The target is the bacterial enamine deaminase RidA: MERRSYAVADGTYAQAAEIREPRRLLFVSGQVPADAEGEVPAGFRDQCALAWRNVGAQLEAAGMAYEHLVKVTVYLARREDRELAREVRQQVLGRLAHPPALTVVVVEIYDGAWLLEIEAIAAA

The starting nanobody, numbered sequentially along its chain, is: QLQLVESGGGLVQAGGSMRLSCAASGTVIFEDMGWHRQAPGKQRELVAKIEIYKPKYDDSVKGRFTISRDNTKNTVYLQMNSLKVEDTAVYYCAAALLTPSGEEYWGQGTQVTVSS

Predicted structure:
Amino acid sequence: MERRSYAVADGTYAQAAEIREPRRLLFVSGQVPADAEGEVPAGFRDQCALAWRNVGAQLEAAGMAYEHLVKVTVYLARREDRELAREVRQQVLGRLAHPPALTVVVVEIYDGAWLLEIEAIAAA
Amino acid sequence: QLQLVESGGGLVQAGGSMRLSCAASGTVIFEDMGWHRQAPGKQRELVAKIEIYKPKYDDSVKGRFTISRDNTKNTVYLQMNSLKVEDTAVYYCAAALLTPSGEEYWGQGTQVTVSS
Repeated sequence: MERRSYAVADGTYAQAAEIREPRRLLFVSGQVPADAEGEVPAGFRDQCALAWRNVGAQLEAAGMAYEHLVKVTVYLARREDRELAREVRQQVLGRLAHPPALTVVVVEIYDGAWLLEIEAIAAA
Repeated sequence: QLQLVESGGGLVQAGGSMRLSCAASGTVIFEDMGWHRQAPGKQRELVAKIEIYKPKYDDSVKGRFTISRDNTKNTVYLQMNSLKVEDTAVYYCAAALLTPSGEEYWGQGTQVTVSS
């Protein structure tokens, strides 16, 4: 598999991410900020960390890791959470050799307790 | 770069209480953060930690110790009640980052001495 990231911004996302001849594509359903018991933490910081942990868990189940991410979409319930969402994402992903393409939008999420949802695509 | 700064500790009588604090420098998100302890001649053991937001405790301290966190200060607290002489140890703050490398960080340790 060959990867290329174009016009990388701040080292954490690319304007475009190119994958050539992947052996596997993994489509990660929107991960919500609920734990295995269905509990949702009260604050955005903990919800954001948990949603990312849940993305990581799906990657691990496929024998992948965050560095295999090629596309990430972050759905936020509230505009005010933009900056903290960016900070958590930057820490979780760190400096990747091939940062993913990224979309972040504010939307109405169908459960009122969920302050965010993260879907992703990974390749290996 | 990232530092864990511990405070608290010292001498306390059996049955007493003590509170430890551990502040992380900067704005960071942890997979877990909490406390380990090491008594003389013993292996370092987990005392309590917060995994993302949920507390976990070693059986030896359940019901006596409470771990909590202030996210605005990036600080974890260990409230130790009903202290016993066998709780005497060096207590280390430890954290694992929620990052690709999963880096682990350790504080310098603080002595807790419980006298009879």

Every structure here is predicted, and every effect comes from comparing computed interface scores rather than from measurement.

## Variant 1: I52D

I52D puts a carboxylate in CDR2, where isoleucine rests against the target's L50 and R53. The variant scores below the parent sequence. It has no reliable pose, but the likely problem is burying a charge against leucine, even with an arginine nearby.

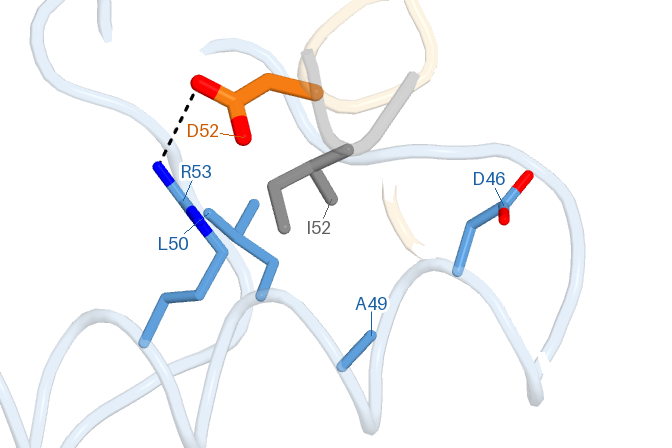
I52D, with the old side chain gray, the new one orange, and target D46, A49, L50 and R53 blue. In every panel, a dashed line is a polar contact in that particular model; the text counts only contacts that most of the models share.

## Variant 2: I29V+T99N+S101R

In CDR1, I29 lies against target R45, V88 and Q91, with a backbone hydrogen bond to Q91. In CDR3, T99 also touches Q91, while S101 has no steady partner. Predicted binding is improved, and this becomes the parent sequence. V29 keeps the hydrogen bond but sheds the packing, N99 grazes target Q91 and V92, and R101 makes no lasting contact. Framework N71 also leaves target R45, so the contacts do not explain the gain.

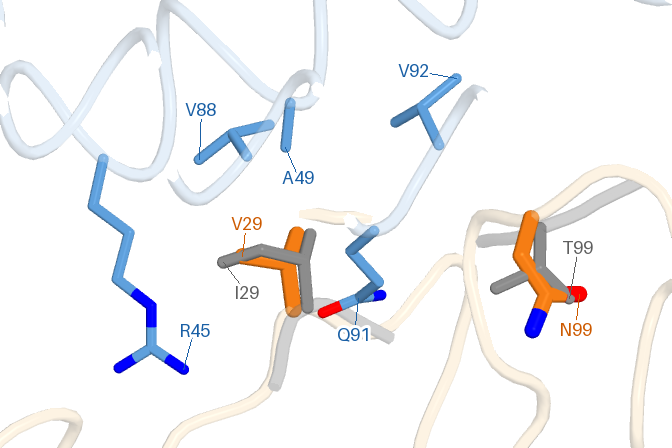
I29V and T99N beside target R45, V88, Q91 and V92.

## Variant 3: V29N+Y53V+P100E

The binder's V29 hydrogen-bonds to target Q91, and its P100 sits against target Y66, V92 and L93. In CDR2, Y53 hydrogen-bonds to target D35 and covers P41 and D46. Predicted affinity decreases sharply, leaving no dependable pose. Valine lacks tyrosine's reach and hydroxyl, though any of the swaps could be responsible.

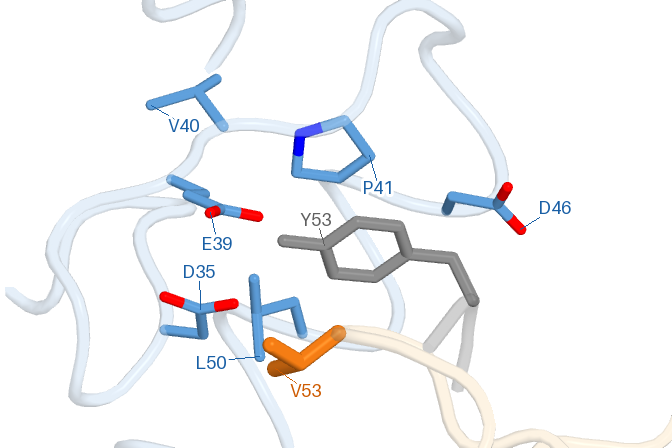
Y53V overlaid on the parent pose, near target D35, P41 and D46.

## Variant 4: E31D+E103K

E31 in CDR1 leans on target R53 and forms a salt bridge with it, while E103 in CDR3 has no regular contact. The variant scores above the parent sequence, and both swaps carry forward.

D31 keeps the bridge. Binder T27, I52 and N99 gain packing against target Q91, R53 and Y66, respectively, while the V29 hydrogen bond goes, as do the contacts of L98 with target A49 and P100 with target Y66. The shorter acid may reseat the loops, but its effect cannot be separated from the charge reversal at 103.

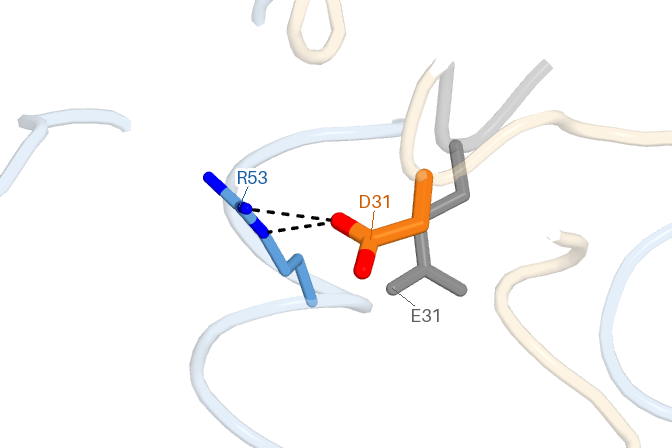
E31D beside target R53.

## Variant 5: A96E

This swap replaces a CDR3 alanine that makes no steady target contact. Predicted binding is greatly reduced. The glutamate finds no partner either, so contacts offer no explanation; a larger, charged residue may disturb the base of the loop.

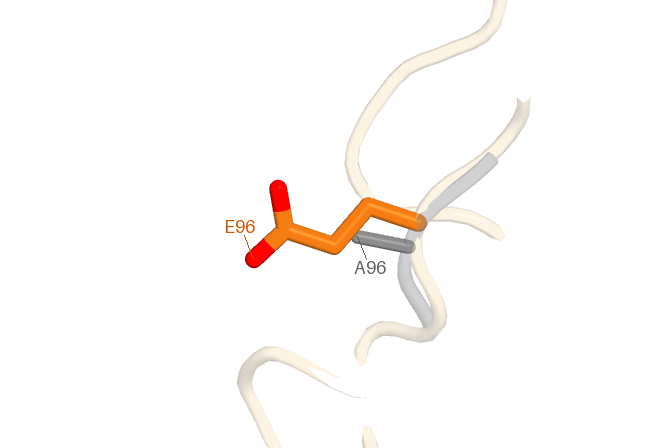
A96E, with no target residue close enough to draw.

## Variant 6: D31R+I52L+Y53I

Binder D31 pairs with target R53, I52 sits on target A49, L50 and R53, and Y53 engages target D35, P41 and D46. The combination scores far below the parent sequence and cannot be placed with confidence. Arginine facing arginine is plausibly repulsive, and the CDR2 swaps may also spoil the fit.

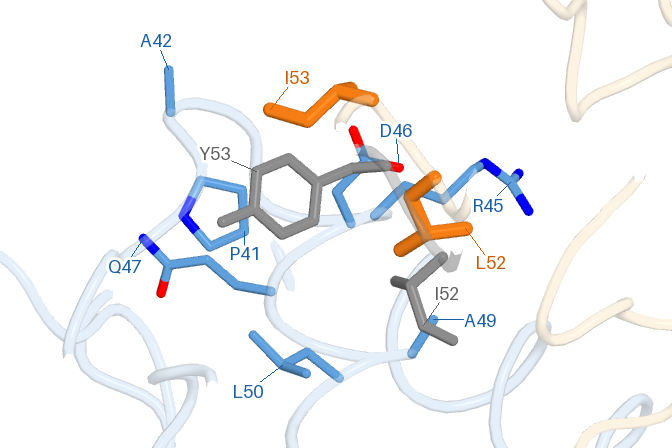
Y53I and I52L overlaid on the parent pose, near target P41, D46, A49 and L50.

## Variant 7: E51V

E51 in CDR2 has no consistent contact with the target. With valine there, predicted affinity decreases. The new side chain only brushes target R53; perhaps the glutamate offers that arginine some longer-range attraction.

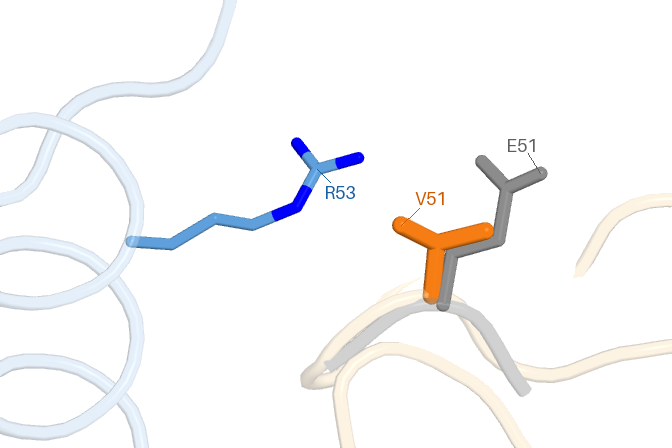
E51V near target R53.

## Variant 8: E104L

Leucine replaces a CDR3 glutamate that has no steady partner on the target. Predicted binding is essentially unchanged, and the swap is not kept. Leucine is equally unengaged, consistent with a position outside the interface.

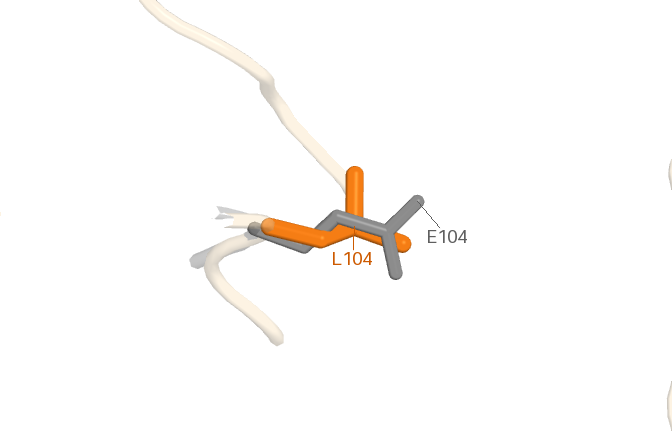
E104L, with no target residue within drawing range.

## Variant 9: V29Y+Y53R+N99W

Binder V29 now rests on target Q91 and V92, and Y53 holds its site at target D35, P41 and D46. Binder N99 touches target Y66 and hydrogen-bonds to the backbone of V92 and L93. The result is a large decrease in predicted affinity, with no trustworthy pose. The new aromatics may crowd the helical surface, while arginine may not reproduce the tyrosine's packing.

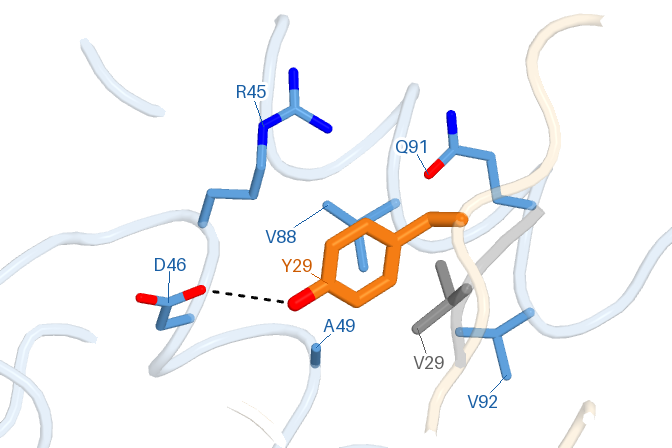
V29Y among target R45, A49, V88, Q91 and V92.

## Variant 10: D31G+Y53G+L98W

Binder D31 and L98 both meet target R53, by salt bridge and packing respectively, and Y53 contacts target D35, P41 and D46. This variant scores far below the parent sequence. Its pose is uncertain, but the glycines remove contacting side chains and may loosen their loops, and tryptophan may be too bulky.

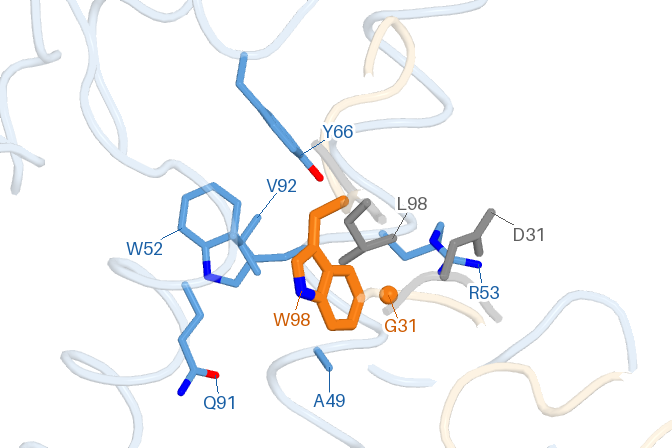
L98W and D31G near target W52, R53, Y66 and V92.

## Variant 11: K54Q+R101E

K54 in CDR2 forms salt bridges with D35, E37 and E39 on a target loop. In the current parent sequence, R101 lies against target E60 and pairs with its charge. Predicted binding is strongly reduced, and no clear pose emerges. Both swaps remove positive charge facing target acids, which probably explains the loss, although neither is isolated.

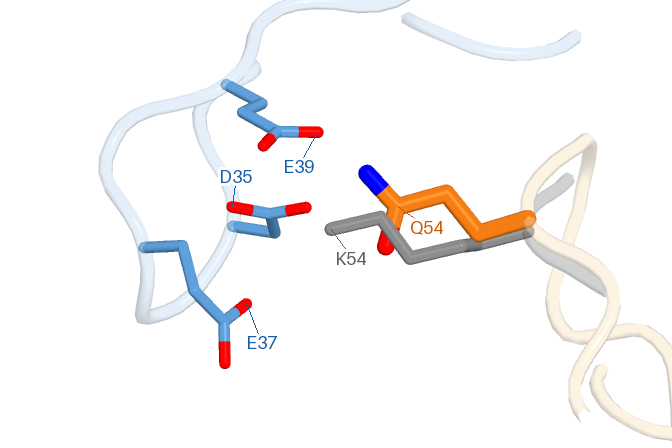
K54Q overlaid on the parent pose, with target D35, E37 and E39.

## Variant 12: D32S

D32 in CDR1 makes no sustained target contact. Predicted affinity increases with serine, and the swap joins the parent sequence. S32 has no steady contact either, so the cause is presumably indirect, perhaps a better loop conformation or less negative charge near an acid-rich surface.

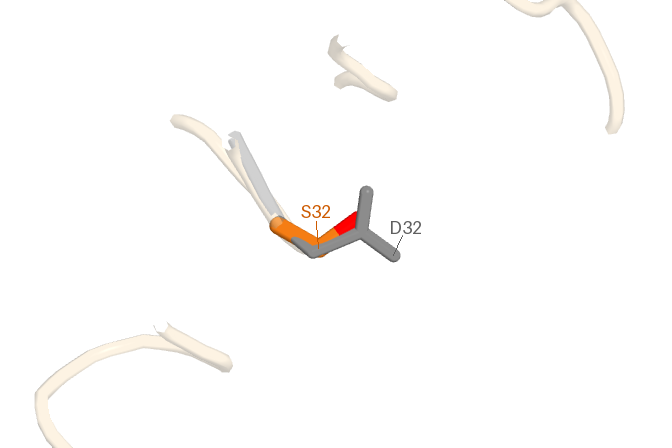
D32S, with no target residue near enough to show.

## Variant 13: I52Q+R101K

Binder I52 covers target A49, L50 and R53, and R101 pairs with target E60. Together the swaps score far below the parent sequence, without a reliable pose. Glutamine, like aspartate earlier, brings a polar group to a largely nonpolar patch. Lysine keeps the charge but not arginine's geometry, so it may contribute too.

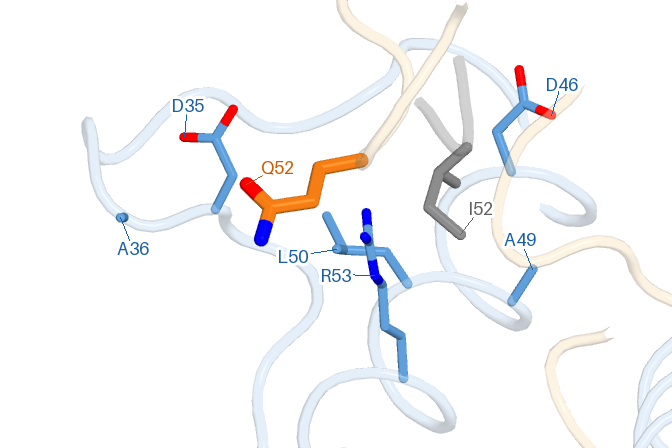
I52Q beside target A49, L50 and R53.

## Variant 14: D31Y+E51V+K103E

Binder D31 bridges to target R53, E51 now grazes that arginine, and K103 has no steady partner. Predicted affinity decreases steeply, and the binder's placement is unresolved. Removing both acids near R53 is a plausible cause, with an unknown share from restoring glutamate at 103.

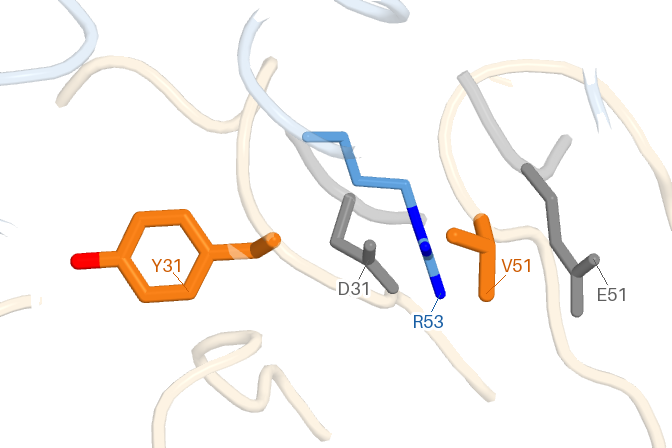
E51V and D31Y around target R53.

## Variant 15: R101Y

This swap changes only the CDR3 arginine that lies against target E60 and forms a salt bridge with it. Predicted binding is much reduced, with no convincing pose. Tyrosine cannot supply the ion pair, suggesting that this contact matters.

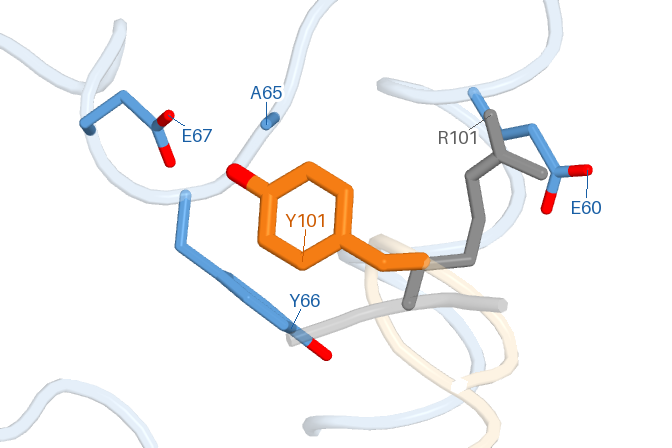
R101Y overlaid on the parent pose, near target E60, Y66 and E67.

## Variant 16: V28L

V28 in CDR1 only skims target Q91. The leucine variant scores far below the parent sequence. L28 makes glancing contacts with target Q91, V92 and G94, which hardly explain so large a loss. Valine's compact, beta-branched shape may help set the loop.

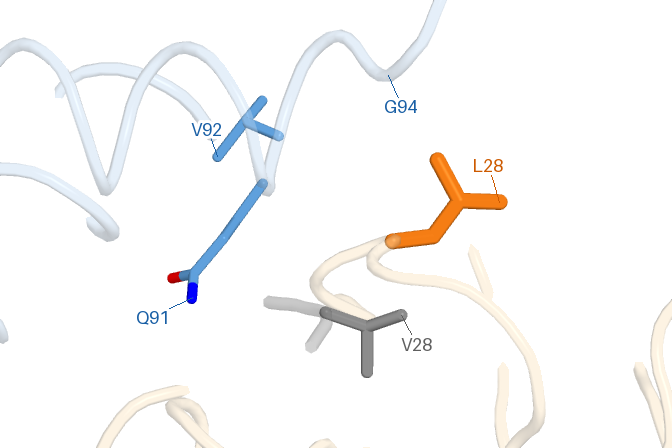
V28L beside target Q91, V92 and G94.

## Variant 17: D31G

Here the binder's aspartate that pairs with target R53 is swapped on its own. Predicted affinity decreases greatly. G31 scarcely reaches R53, and binder E51 takes over the bridge. In CDR3, L98 gains contact with target Y66, N99 trades a hydrogen bond to the backbone of target V92 for one to that of Y66, and R101 loses target E60. D31 therefore seems to hold the wider interface in register.

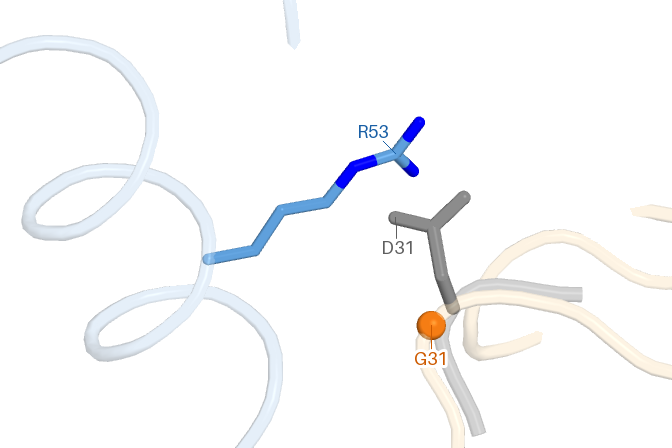
D31G beside target R53.

## Variant 18: E51V+A96E+E104L

Of these binder residues, only E51 touches the target, lightly, at R53. Predicted binding is severely reduced. None of the new side chains makes a steady contact, the pose shifts, and binder K73 and R101 lose their packing against target R45 and E60, respectively. The earlier single swaps point to A96E and E51V as the likelier causes.

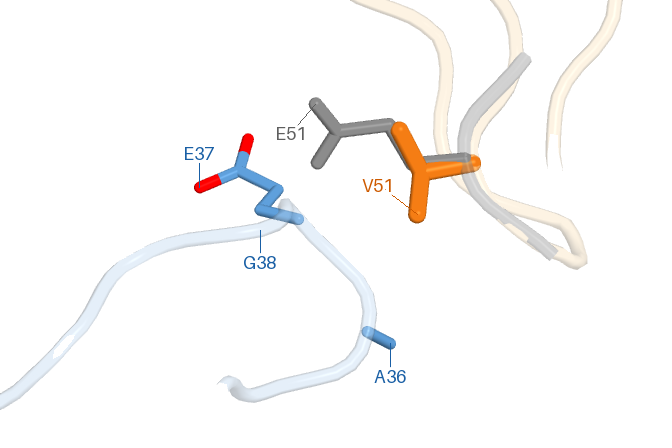
E51V, with the parent binder laid onto the new pose, near target A36, E37 and G38.

## What this target asks of a binder

The best design is variant 12, carrying I29V+E31D+D32S+T99N+S101R+E103K. It scores far above the start, and its predicted interface is moderately confident.

Its sequence is: QLQLVESGGGLVQAGGSMRLSCAASGTVVFDSMGWHRQAPGKQRELVAKIEIYKPKYDDSVKGRFTISRDNTKNTVYLQMNSLKVEDTAVYYCAAALLNPRGKEYWGQGTQVTVSS

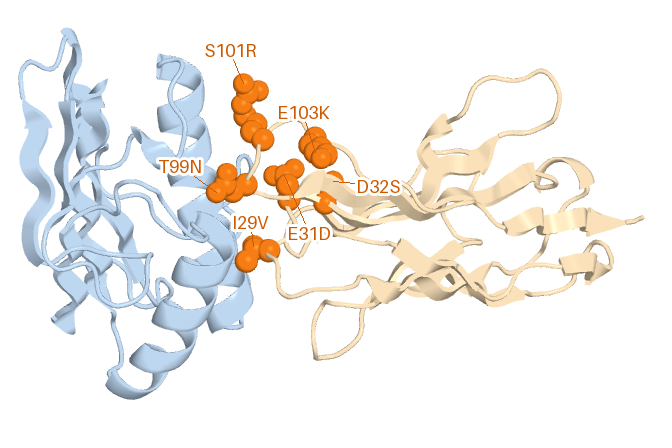
The final complex, with the target pale blue, the binder pale orange, and side chains that differ from the start as orange spheres.

The predictions favor matched charges around a nonpolar center. On the binder, that means aspartate at 31 for target R53 and arginine at 101 for target E60, both supported by single swaps. Binder K54 faces the target's acidic D35, E37 and E39, while framework R69 pairs with target D46 and framework K73 rests on target R45.

For packing, they favor isoleucine at 52 against target A49, L50 and R53, and tyrosine at 53 to cover target P41 and D46 while hydrogen-bonding to D35. Binder T27, V29 and L98 pack around target Q91 and V92, and the small polar N99 touches target Y66 and bonds to the V92 backbone. The preferences at 29, 53, 54, 98 and 99 are less certain, since those positions change only in combinations.

The predictions disfavor a polar residue at 52, loss of the charge pairs, and valine in place of the acid at 51. Binder positions with little or no contact matter too: valine is preferred to leucine at 28, alanine to glutamate at 96, and serine to aspartate at 32.